# Swaps in a nanobody against ribonuclease Sa

The target is guanyl-specific ribonuclease Sa: DVSGTVCLSALPPEATDTLNLIASDGPFPYSQDGVVFQNRESVLPTQSYGYYHEYTVITPGARTRGTRRIITGEATQEDYYTGDHYATFSLIDQTC

The starting nanobody, numbered sequentially along its chain: EVQLVESGGGVVQPGGSLRLSCAASGFTISSAYMYWYRQAAGIERELIASISLSGSTYYADSVKGRFTISRDNSENTMYLQMNSLRAEDTGLYYCVKFGTASEYDSGDTPYYHWGQGTLVTVSS

Modelled complex:
């Protein structure tokens, strides 16, 4: 389930960077950026294959890709943030 | 080809100031996540400051309030202003760029471009 809405300004600033990279279609830091997110646990609303795509949100200094992601859906302004490696999601409100 | 050239290191007394520069070529500095790392003898490299694509900054607790990261996009150069220097700030300072997947597919491991470093020595 989606855990509500979060203002973009309340997220790590790298989330804004990821949204901008999505809009420009890269260049992305990881080859996994832009792949289909399958939503196998059905945490997000059920949709057809290819509806969701996932992108890394950089954690400065991390030794791994970390746990922060943005998942895009096909609707206008449909972007979800997870800071816990797909366990919970919040809908991003880009207006605040 | 990505190149990062640090300069501005030297010997300084405790309490003094230095400004490090990192001249970047092969990419536009505002289009990359950029970092300053340092390495004291016998110690693992430590992230001390970062600047994001949008210009947001991060500092390690050990330097917060004393160091300032910045960039000059017209000169394609990143800076580290270091004030109130202490003996424990002695080390080799590296300019670092986060790589892109098209440069190297690292899987889940971050890929970084490193400069050769500039030495800062804080001693009386």
């Amino acid at each position: 389930d989606v855990s509500g809405t979060v203002c973009l300004s309340a997220l790590p600033p790298e989330a804004t960077d990821t949204l901008n990279l999505i809009a420009s279609d890269g260049p992305f830091p990881y080859s996994q950026d832009g792949v289909v997110f399958q939503n196998r646990e059905s945490v997000l609303p059920t949709q057809s294959y290819g509806y969701y795509h996932e992108y890394t949100v950089i954690t400065p200094g991390a030794r791994t890709r970390g746990t922060r992601r943005i998942i895009t859906g096909e609707a206008t302004q449909e972007d979800y943030y997870t800071g816990d490696h797909y366990a919970t999601f919040s809908l991003i409100d880009q207006t605040c | 080809e990505v190149q990062l050239v640090e300069s501005g290191g030297g010997v300084v007394q405790p309490g003094g100031s230095l400004r490090l520069s990192c001249a970047a070529s092969g990419f536009t500095i505002s289009s990359a996540y950029m970092y300053w790392y340092r390495q004291a003898a016998g110690i693992e490299r430590e992230l001390i400051a970062s600047i994001s694509l949008s210009g947001s900054t991060y500092y390690a607790d050990s330097v917060k309030g004393r160091f300032t990261i910045s960039r000059d996009n017209s000169e394609n150069t990143m800076y580290l202003q270091m004030n109130s220097l202490r003996a424990e700030d002695t080390g080799l300072y590296y300019c670092v760029k986060f790589g892109t997947a098209s440069e190297y597919d690292s899987g889940d491991t971050p890929y970084y471009h490193w400069g050769q470093g500039t030495l800062v020595t804080v001693s009386s």

All structures and outcomes here are computed predictions, and real binding may differ.

## Trial 1: G107Q/D108G

In the binder's CDR3 loop, G107 grazes target Y30 and Q32, while D108 hydrogen-bonds to Q32 and forms a salt bridge with R65. What is G107Q/D108G likely to do to binding?

Prediction: Likely diminish it greatly. No reliable pose emerges, perhaps because glycine cannot pair with the target's arginine.

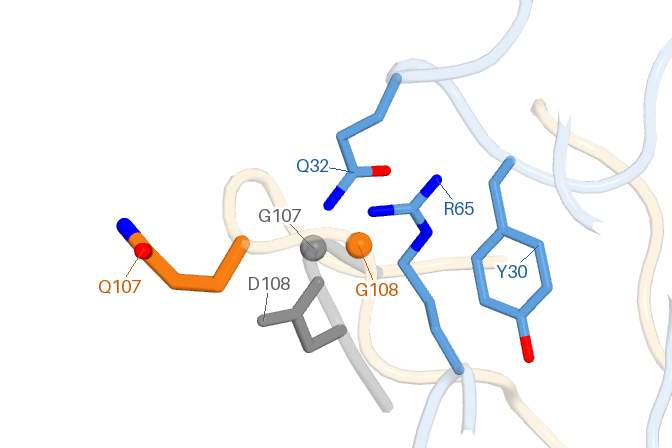
G107Q/D108G beside target Y30, Q32 and R65, with old side chains gray, new ones orange and target residues blue. These views use one predicted model apiece and draw its polar contacts as dashes; the text counts only contacts that most of the models share.

## Trial 2: Y35W/S54N/T109W

Binder Y35 rests on target P60, S54 hydrogen-bonds to D17, and T109 brushes Y30 and R63. What do these swaps do to the strength of the complex?

Prediction: They weaken it severely. The binder's placement becomes uncertain, and the larger side chains may crowd the interface.

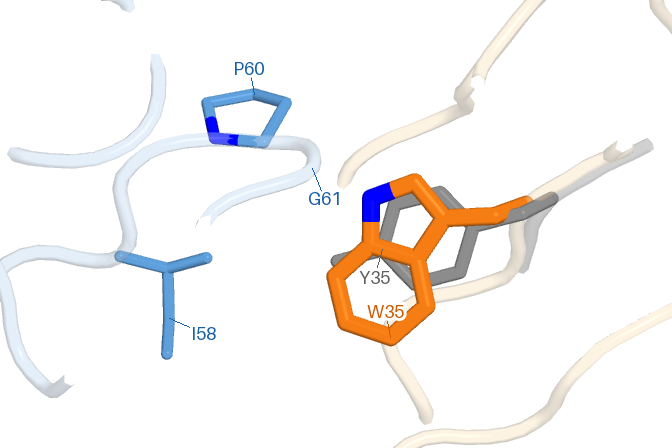
Y35W near target I58, P60 and G61.

## Trial 3: S52T/T100L

Binder S52, in CDR2, skims target E14 and D17, while T100, in CDR3, lies against P27. Where does S52T/T100L belong: stronger binder, weaker binder or no change?

Prediction: Stronger binder, and the new running best. T52 sits against target P13 and E14, and L100 keeps the P27 contact. Extra nonpolar surface beside the prolines may help.

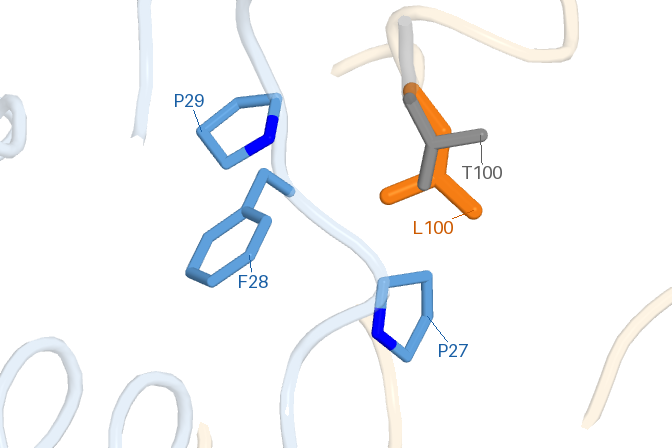
T100L beside target P27, F28 and P29.

## Trial 4: T52S/F98Y/L100T

Binder T52 contacts target P13 and E14, F98 nestles against P29, Y30 and I58, and L100 meets P27. After these swaps, does binding go down?

Prediction: Yes, sharply. S52 and T100 make only glancing contacts, though Y98 adds a hydrogen bond to target Y30. This is the starting design plus F98Y, so burying that hydroxyl may cost more than the bond repays.

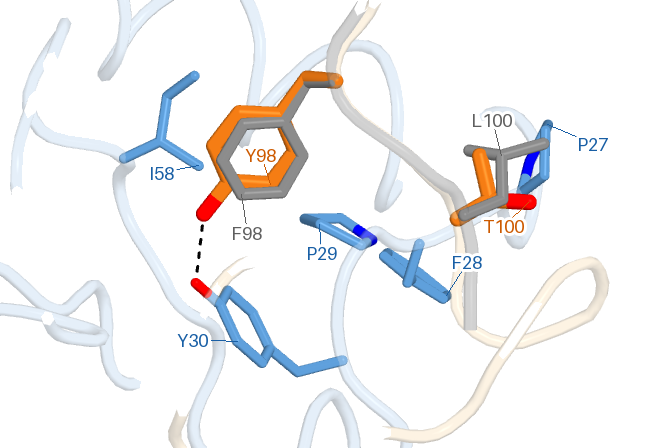
F98Y/L100T near target P27, P29, Y30 and I58.

## Trial 5: Y35N/A101M

Binder Y35 covers target P60, while A101 bonds backbone to backbone with F28 and P29 and touches Y30 and S31. Does Y35N/A101M make a better binder?

Prediction: No, a much worse one, with no dependable pose. Asparagine may cover the proline poorly, and methionine may not fit so near the target's backbone.

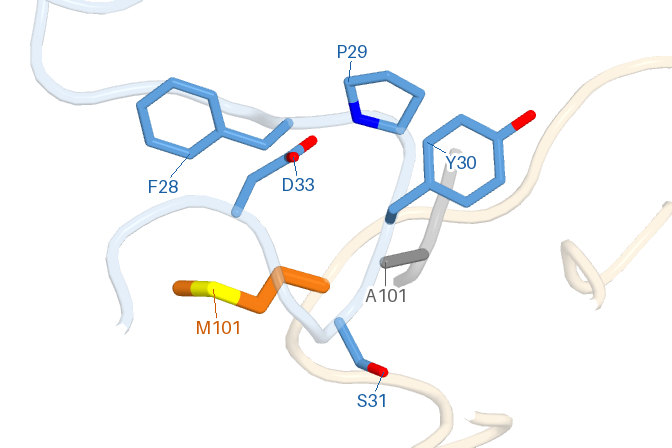
A101M beside target F28, P29, Y30 and S31.

## Trial 6: T52M/Y58E/L100V

Binder T52 touches target P13 and E14, L100 touches P27, and Y58 has no lasting partner. What are these swaps likely to do to binding?

Prediction: Likely diminish it greatly. The pose is unresolved. Methionine may crowd the target's helix, or glutamate may be unwelcome near this acidic patch.

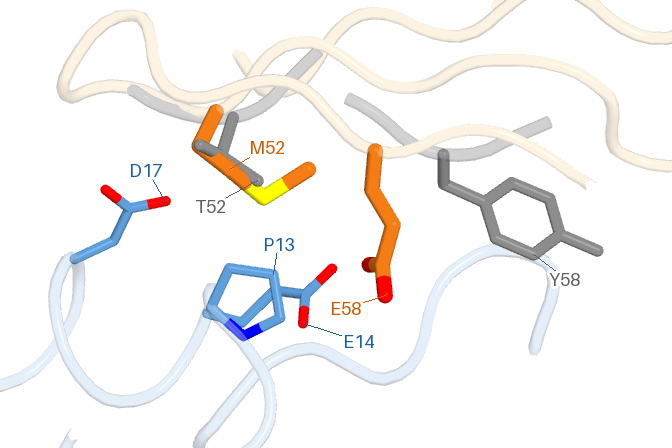
T52M/Y58E with target P13, E14 and D17.

## Trial 7: S54H/A101Y

Binder S54 hydrogen-bonds to target D17, and A101 hugs the F28–S31 loop. What does S54H/A101Y do to the strength of the complex?

Prediction: It weakens it greatly. H54 still bonds to D17, but Y101 loses the loop, and binder E44, L100 and D105 lose contacts too. The tyrosine probably cannot fit and shifts the binder.

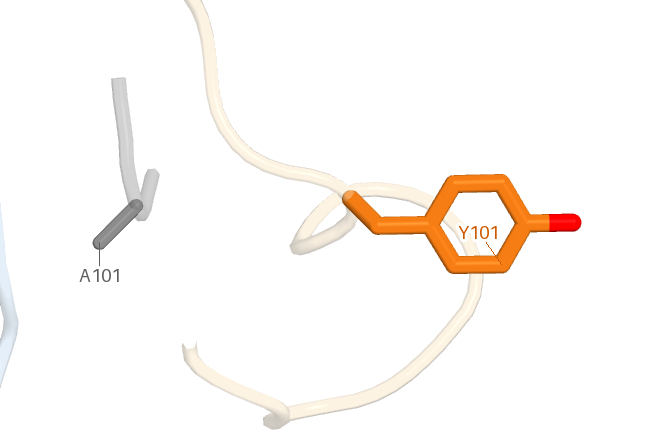
A101Y, with the old binder laid onto the new pose.

## Trial 8: S54T/F98L

Binder S54 bonds to target D17, and F98 lies against P29, Y30 and I58. Is the result a stronger binder, a weaker binder or no change?

Prediction: A stronger binder, which becomes the running best. T54 keeps only the backbone bond to D17, L98 keeps P29 and I58, and binder L47 gains target G61. Several contacts disappear, so the improvement is not readily explained.

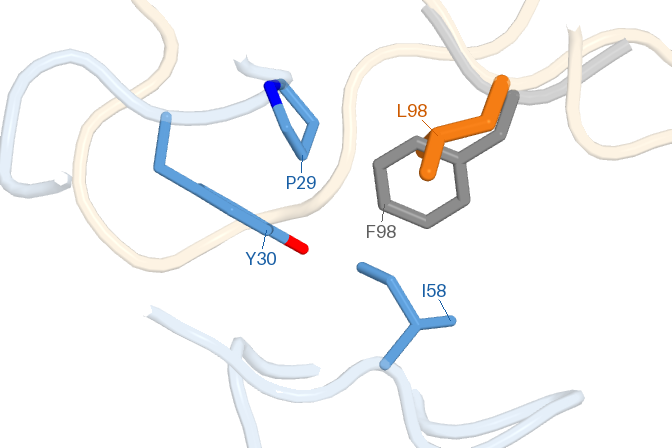
F98L beside target P29, Y30 and I58.

## Trial 9: L53G/S56W/G99L

Binder L53 leans on target D17 and L21, S56 meets P13, and G99 grazes P29. Does binding fall after these swaps?

Prediction: Yes, steeply, and no convincing pose remains. Glycine removes a hydrophobic side chain, while the other swaps add bulk where room may be scarce.

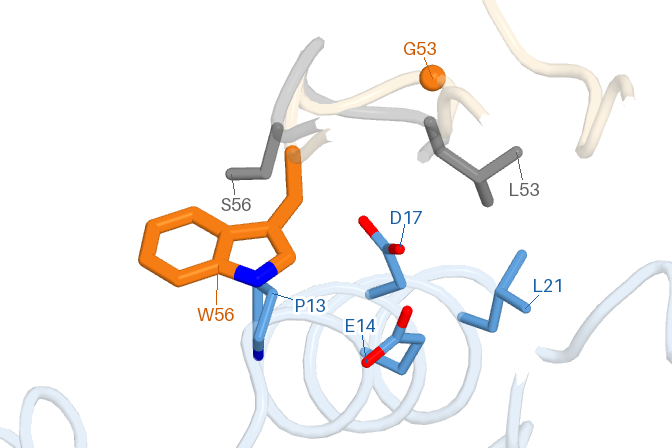
L53G/S56W laid onto the earlier pose, near target P13, E14, D17 and L21.

## Trial 10: Y33H/A101S/T109L

Binder Y33, in CDR1, contacts target E14 and I58 and hydrogen-bonds to D17. Binder A101 holds the F28–S31 loop, and T109 brushes Y30 and R63. Do these swaps improve the binder?

Prediction: No, they make it worse. S101 keeps its contacts and L109 stays peripheral, but H33 retains only target I58. Losing hold of the helix is the likeliest cause.

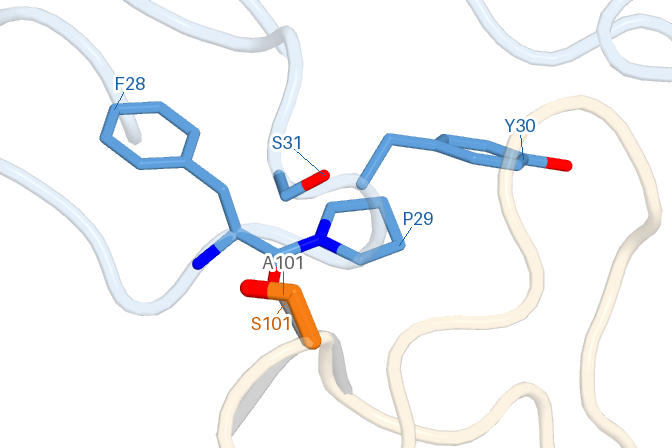
A101S beside target F28, P29, Y30 and S31.

## Trial 11: L53K/D105L

Binder L53 rests against target D17 and L21, and D105 hydrogen-bonds to S31. What is L53K/D105L likely to do to binding?

Prediction: Likely diminish it severely, leaving the pose in doubt. Although D17 is acidic, lysine may suit neighboring L21 poorly, and leucine's side chain cannot bond to S31.

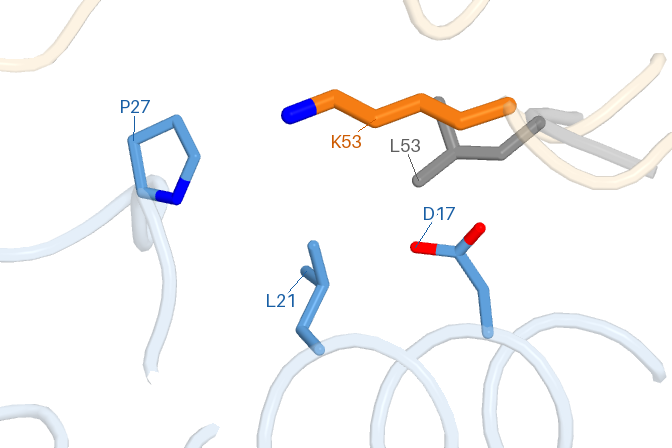
L53K near target D17, L21 and P27.

## Trial 12: T52S/T54S/L100T

Binder T52 meets target P13 and E14, T54 has a backbone bond to D17, and L100 touches P27. What do these reversions do to the complex?

Prediction: They weaken it. S54 regains a bond to D17 and T100 keeps P27, but S52 loosens and binder G107 loses its bond to target Q32. Smaller side chains may fill the interface less well.

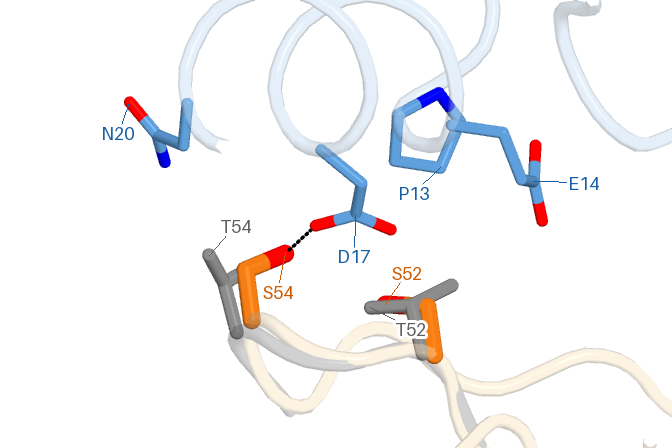
T52S/T54S beside target P13, E14, D17 and N20.

## Trial 13: D108Q/P110L

Binder D108 bonds to target Q32 and pairs with R65, while P110 sits against R63 and T64. How would you class D108Q/P110L: stronger, weaker or unchanged?

Prediction: Much weaker. L110 finds target Y30 and the R63 backbone, but Q108 has no stable partner. As in trial 1, losing the negative charge may matter.

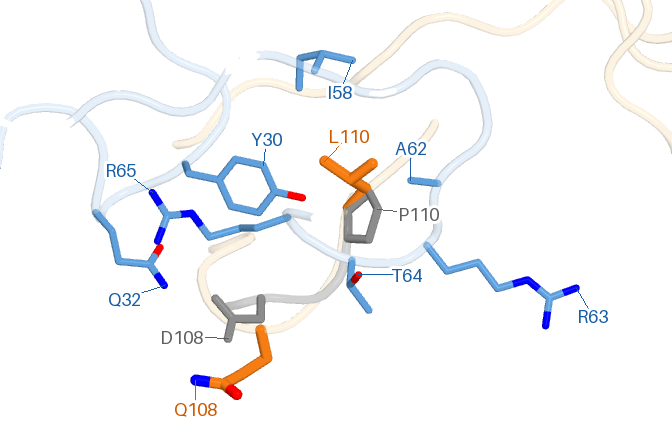
D108Q/P110L near target Y30, Q32, R63, T64 and R65.

## Trial 14: L98Q/D105T/G107N

Binder L98 contacts target P29 and I58, D105 bonds to S31, and G107 has a backbone bond to Q32. Does binding drop after these swaps?

Prediction: Yes, it drops. N107 gains a bond to target S31, but T105 disengages and Q98 loses P29. Polar glutamine probably suits that hydrophobic patch poorly.

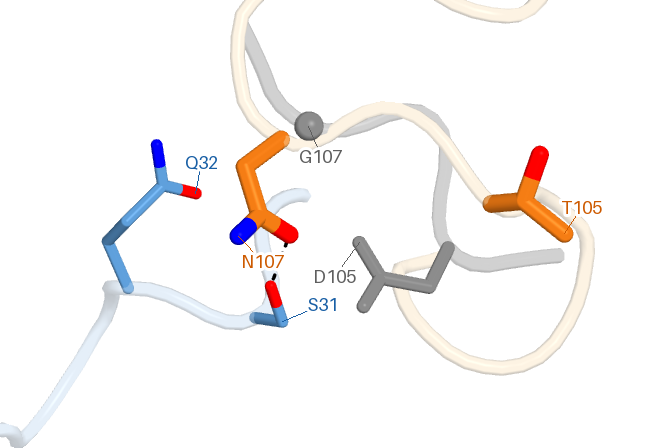
D105T/G107N beside target S31 and Q32.

## Trial 15: L100W/A101W/D105L

Binder L100 touches target P27, A101 follows the F28–S31 loop, and D105 bonds to S31. Do these swaps make a better binder?

Prediction: No, a far worse one. W101 keeps the loop contacts, but W100 only skims the target, L105 lets go, and binder D108 loses its bonds to target R65. Accommodating the tryptophans may displace the rest of CDR3.

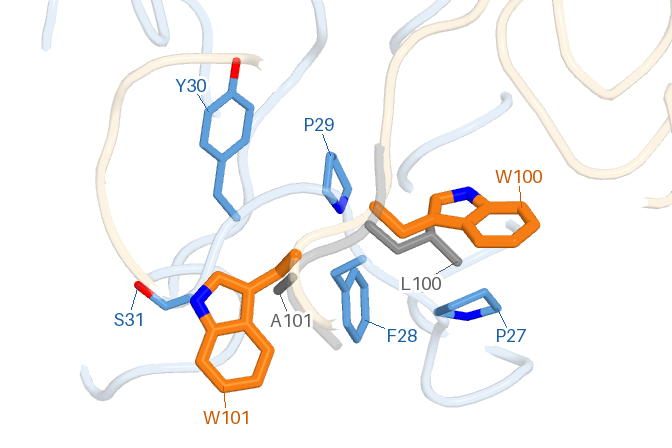
L100W/A101W along target P27 through S31.

## Trial 16: Y33I/T109Y/P110Q

Binder Y33 spans target E14, D17 and I58, T109 grazes Y30 and R63, and P110 meets R63 and T64. What is likely to happen to binding?

Prediction: It likely diminishes greatly, and no trustworthy pose appears. Losing the hydroxyl of Y33 or the rigidity of P110 could be responsible.

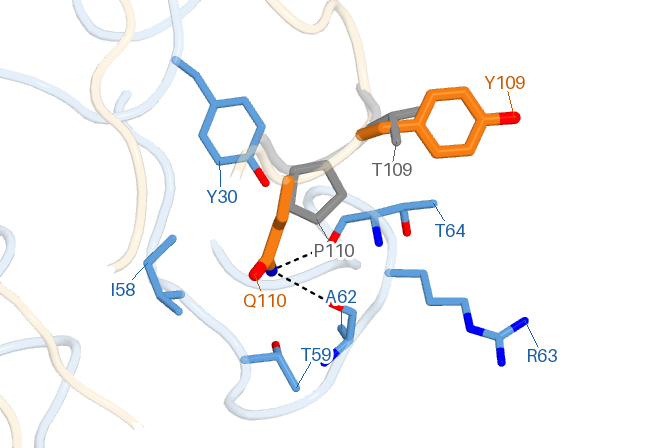
T109Y/P110Q near target Y30, R63 and T64.

## Trial 17: T52S/S56G/Y112L

Binder T52 contacts target P13 and E14, S56 also meets P13, and Y112 just reaches A62. What do these swaps do to the strength of the complex?

Prediction: They strengthen it, giving a new running best. S52 keeps E14, G56 skims P13, and L112 has no steady partner, while binder T54 gains a hydrogen bond to target D17. Glycine may let CDR2 settle, though no swap is tested alone.

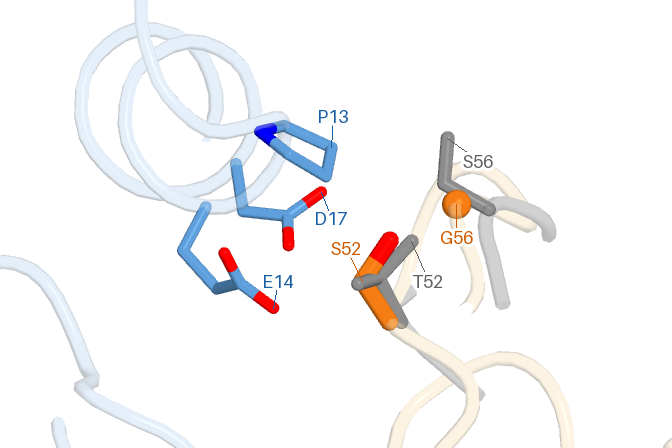
T52S/S56G beside target P13, E14 and D17.

## Trial 18: S50I/L98I/G99K

Binder S50 touches target P60, L98 contacts P29 and I58, and G99 brushes P29. Is this variant stronger, weaker or unchanged?

Prediction: Far weaker, with no clear placement. The branched isoleucines or the long lysine may crowd a close-fitting surface.

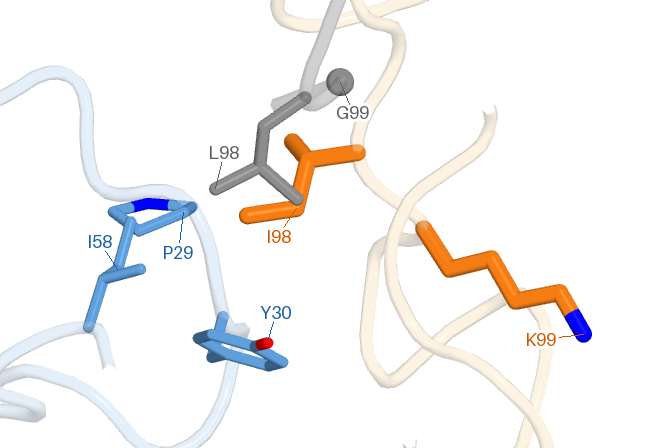
L98I/G99K near target P29, Y30 and I58.

## Trial 19: A101I/G107F

Binder A101 makes backbone bonds with target F28 and P29, as G107 does with Q32. After A101I/G107F, does binding go down?

Prediction: Yes, a long way. I101 keeps only target Y30, F107 disengages, and binder L98, L100 and D105 lose contacts. Added bulk probably lifts CDR3 off the loop.

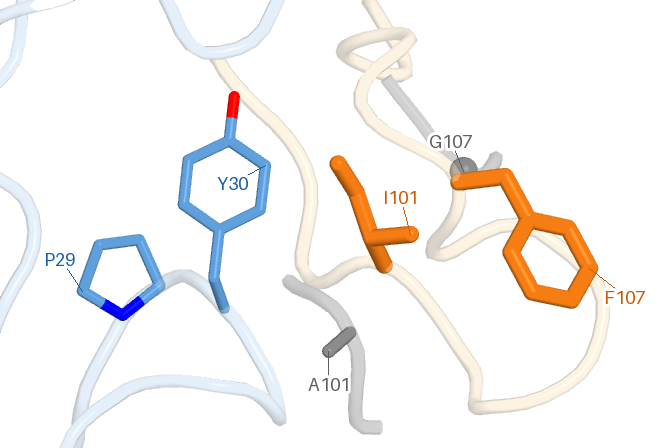
A101I/G107F near target P29 and Y30, with the old binder laid onto the new pose.

## The final design: S54T/S56G/F98L/T100L/Y112L

The overall best comes from trial 17 and is predicted to bind far better than the start: EVQLVESGGGVVQPGGSLRLSCAASGFTISSAYMYWYRQAAGIERELIASISLTGGTYYADSVKGRFTISRDNSENTMYLQMNSLRAEDTGLYYCVKLGLASEYDSGDTPYLHWGQGTLVTVSS

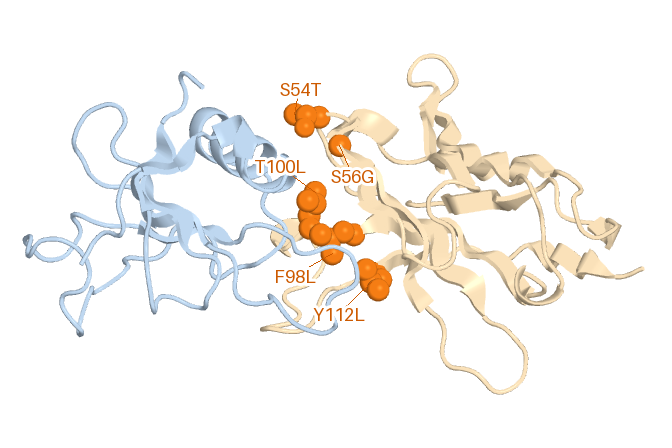
The final complex, target pale blue and binder pale orange, with side chains that differ from the start as orange spheres.

Against the target's helix, the predictions favor tyrosine at binder position 33, hydrophobic leucine at 53 and a small hydrogen-bonding threonine at 54, all engaging target D17. Compact residues suit binder positions 52 and 56. Elsewhere, binder Y35 and L47 cover target P60, and acidic E44 pairs with target R63.

In CDR3, they favor leucines at 98 and 100 against the target's prolines, and small residues at 101 and 107 that let the backbone hydrogen-bond. They also favor keeping binder D105 for target S31, D108 for Q32 and R65, and P110 for R63 and T64.

They disfavor bulk at binder positions 99 and 101, polar groups at 98, and the loss of either of those aspartates. Because the swaps come in groups, each preference remains an inference.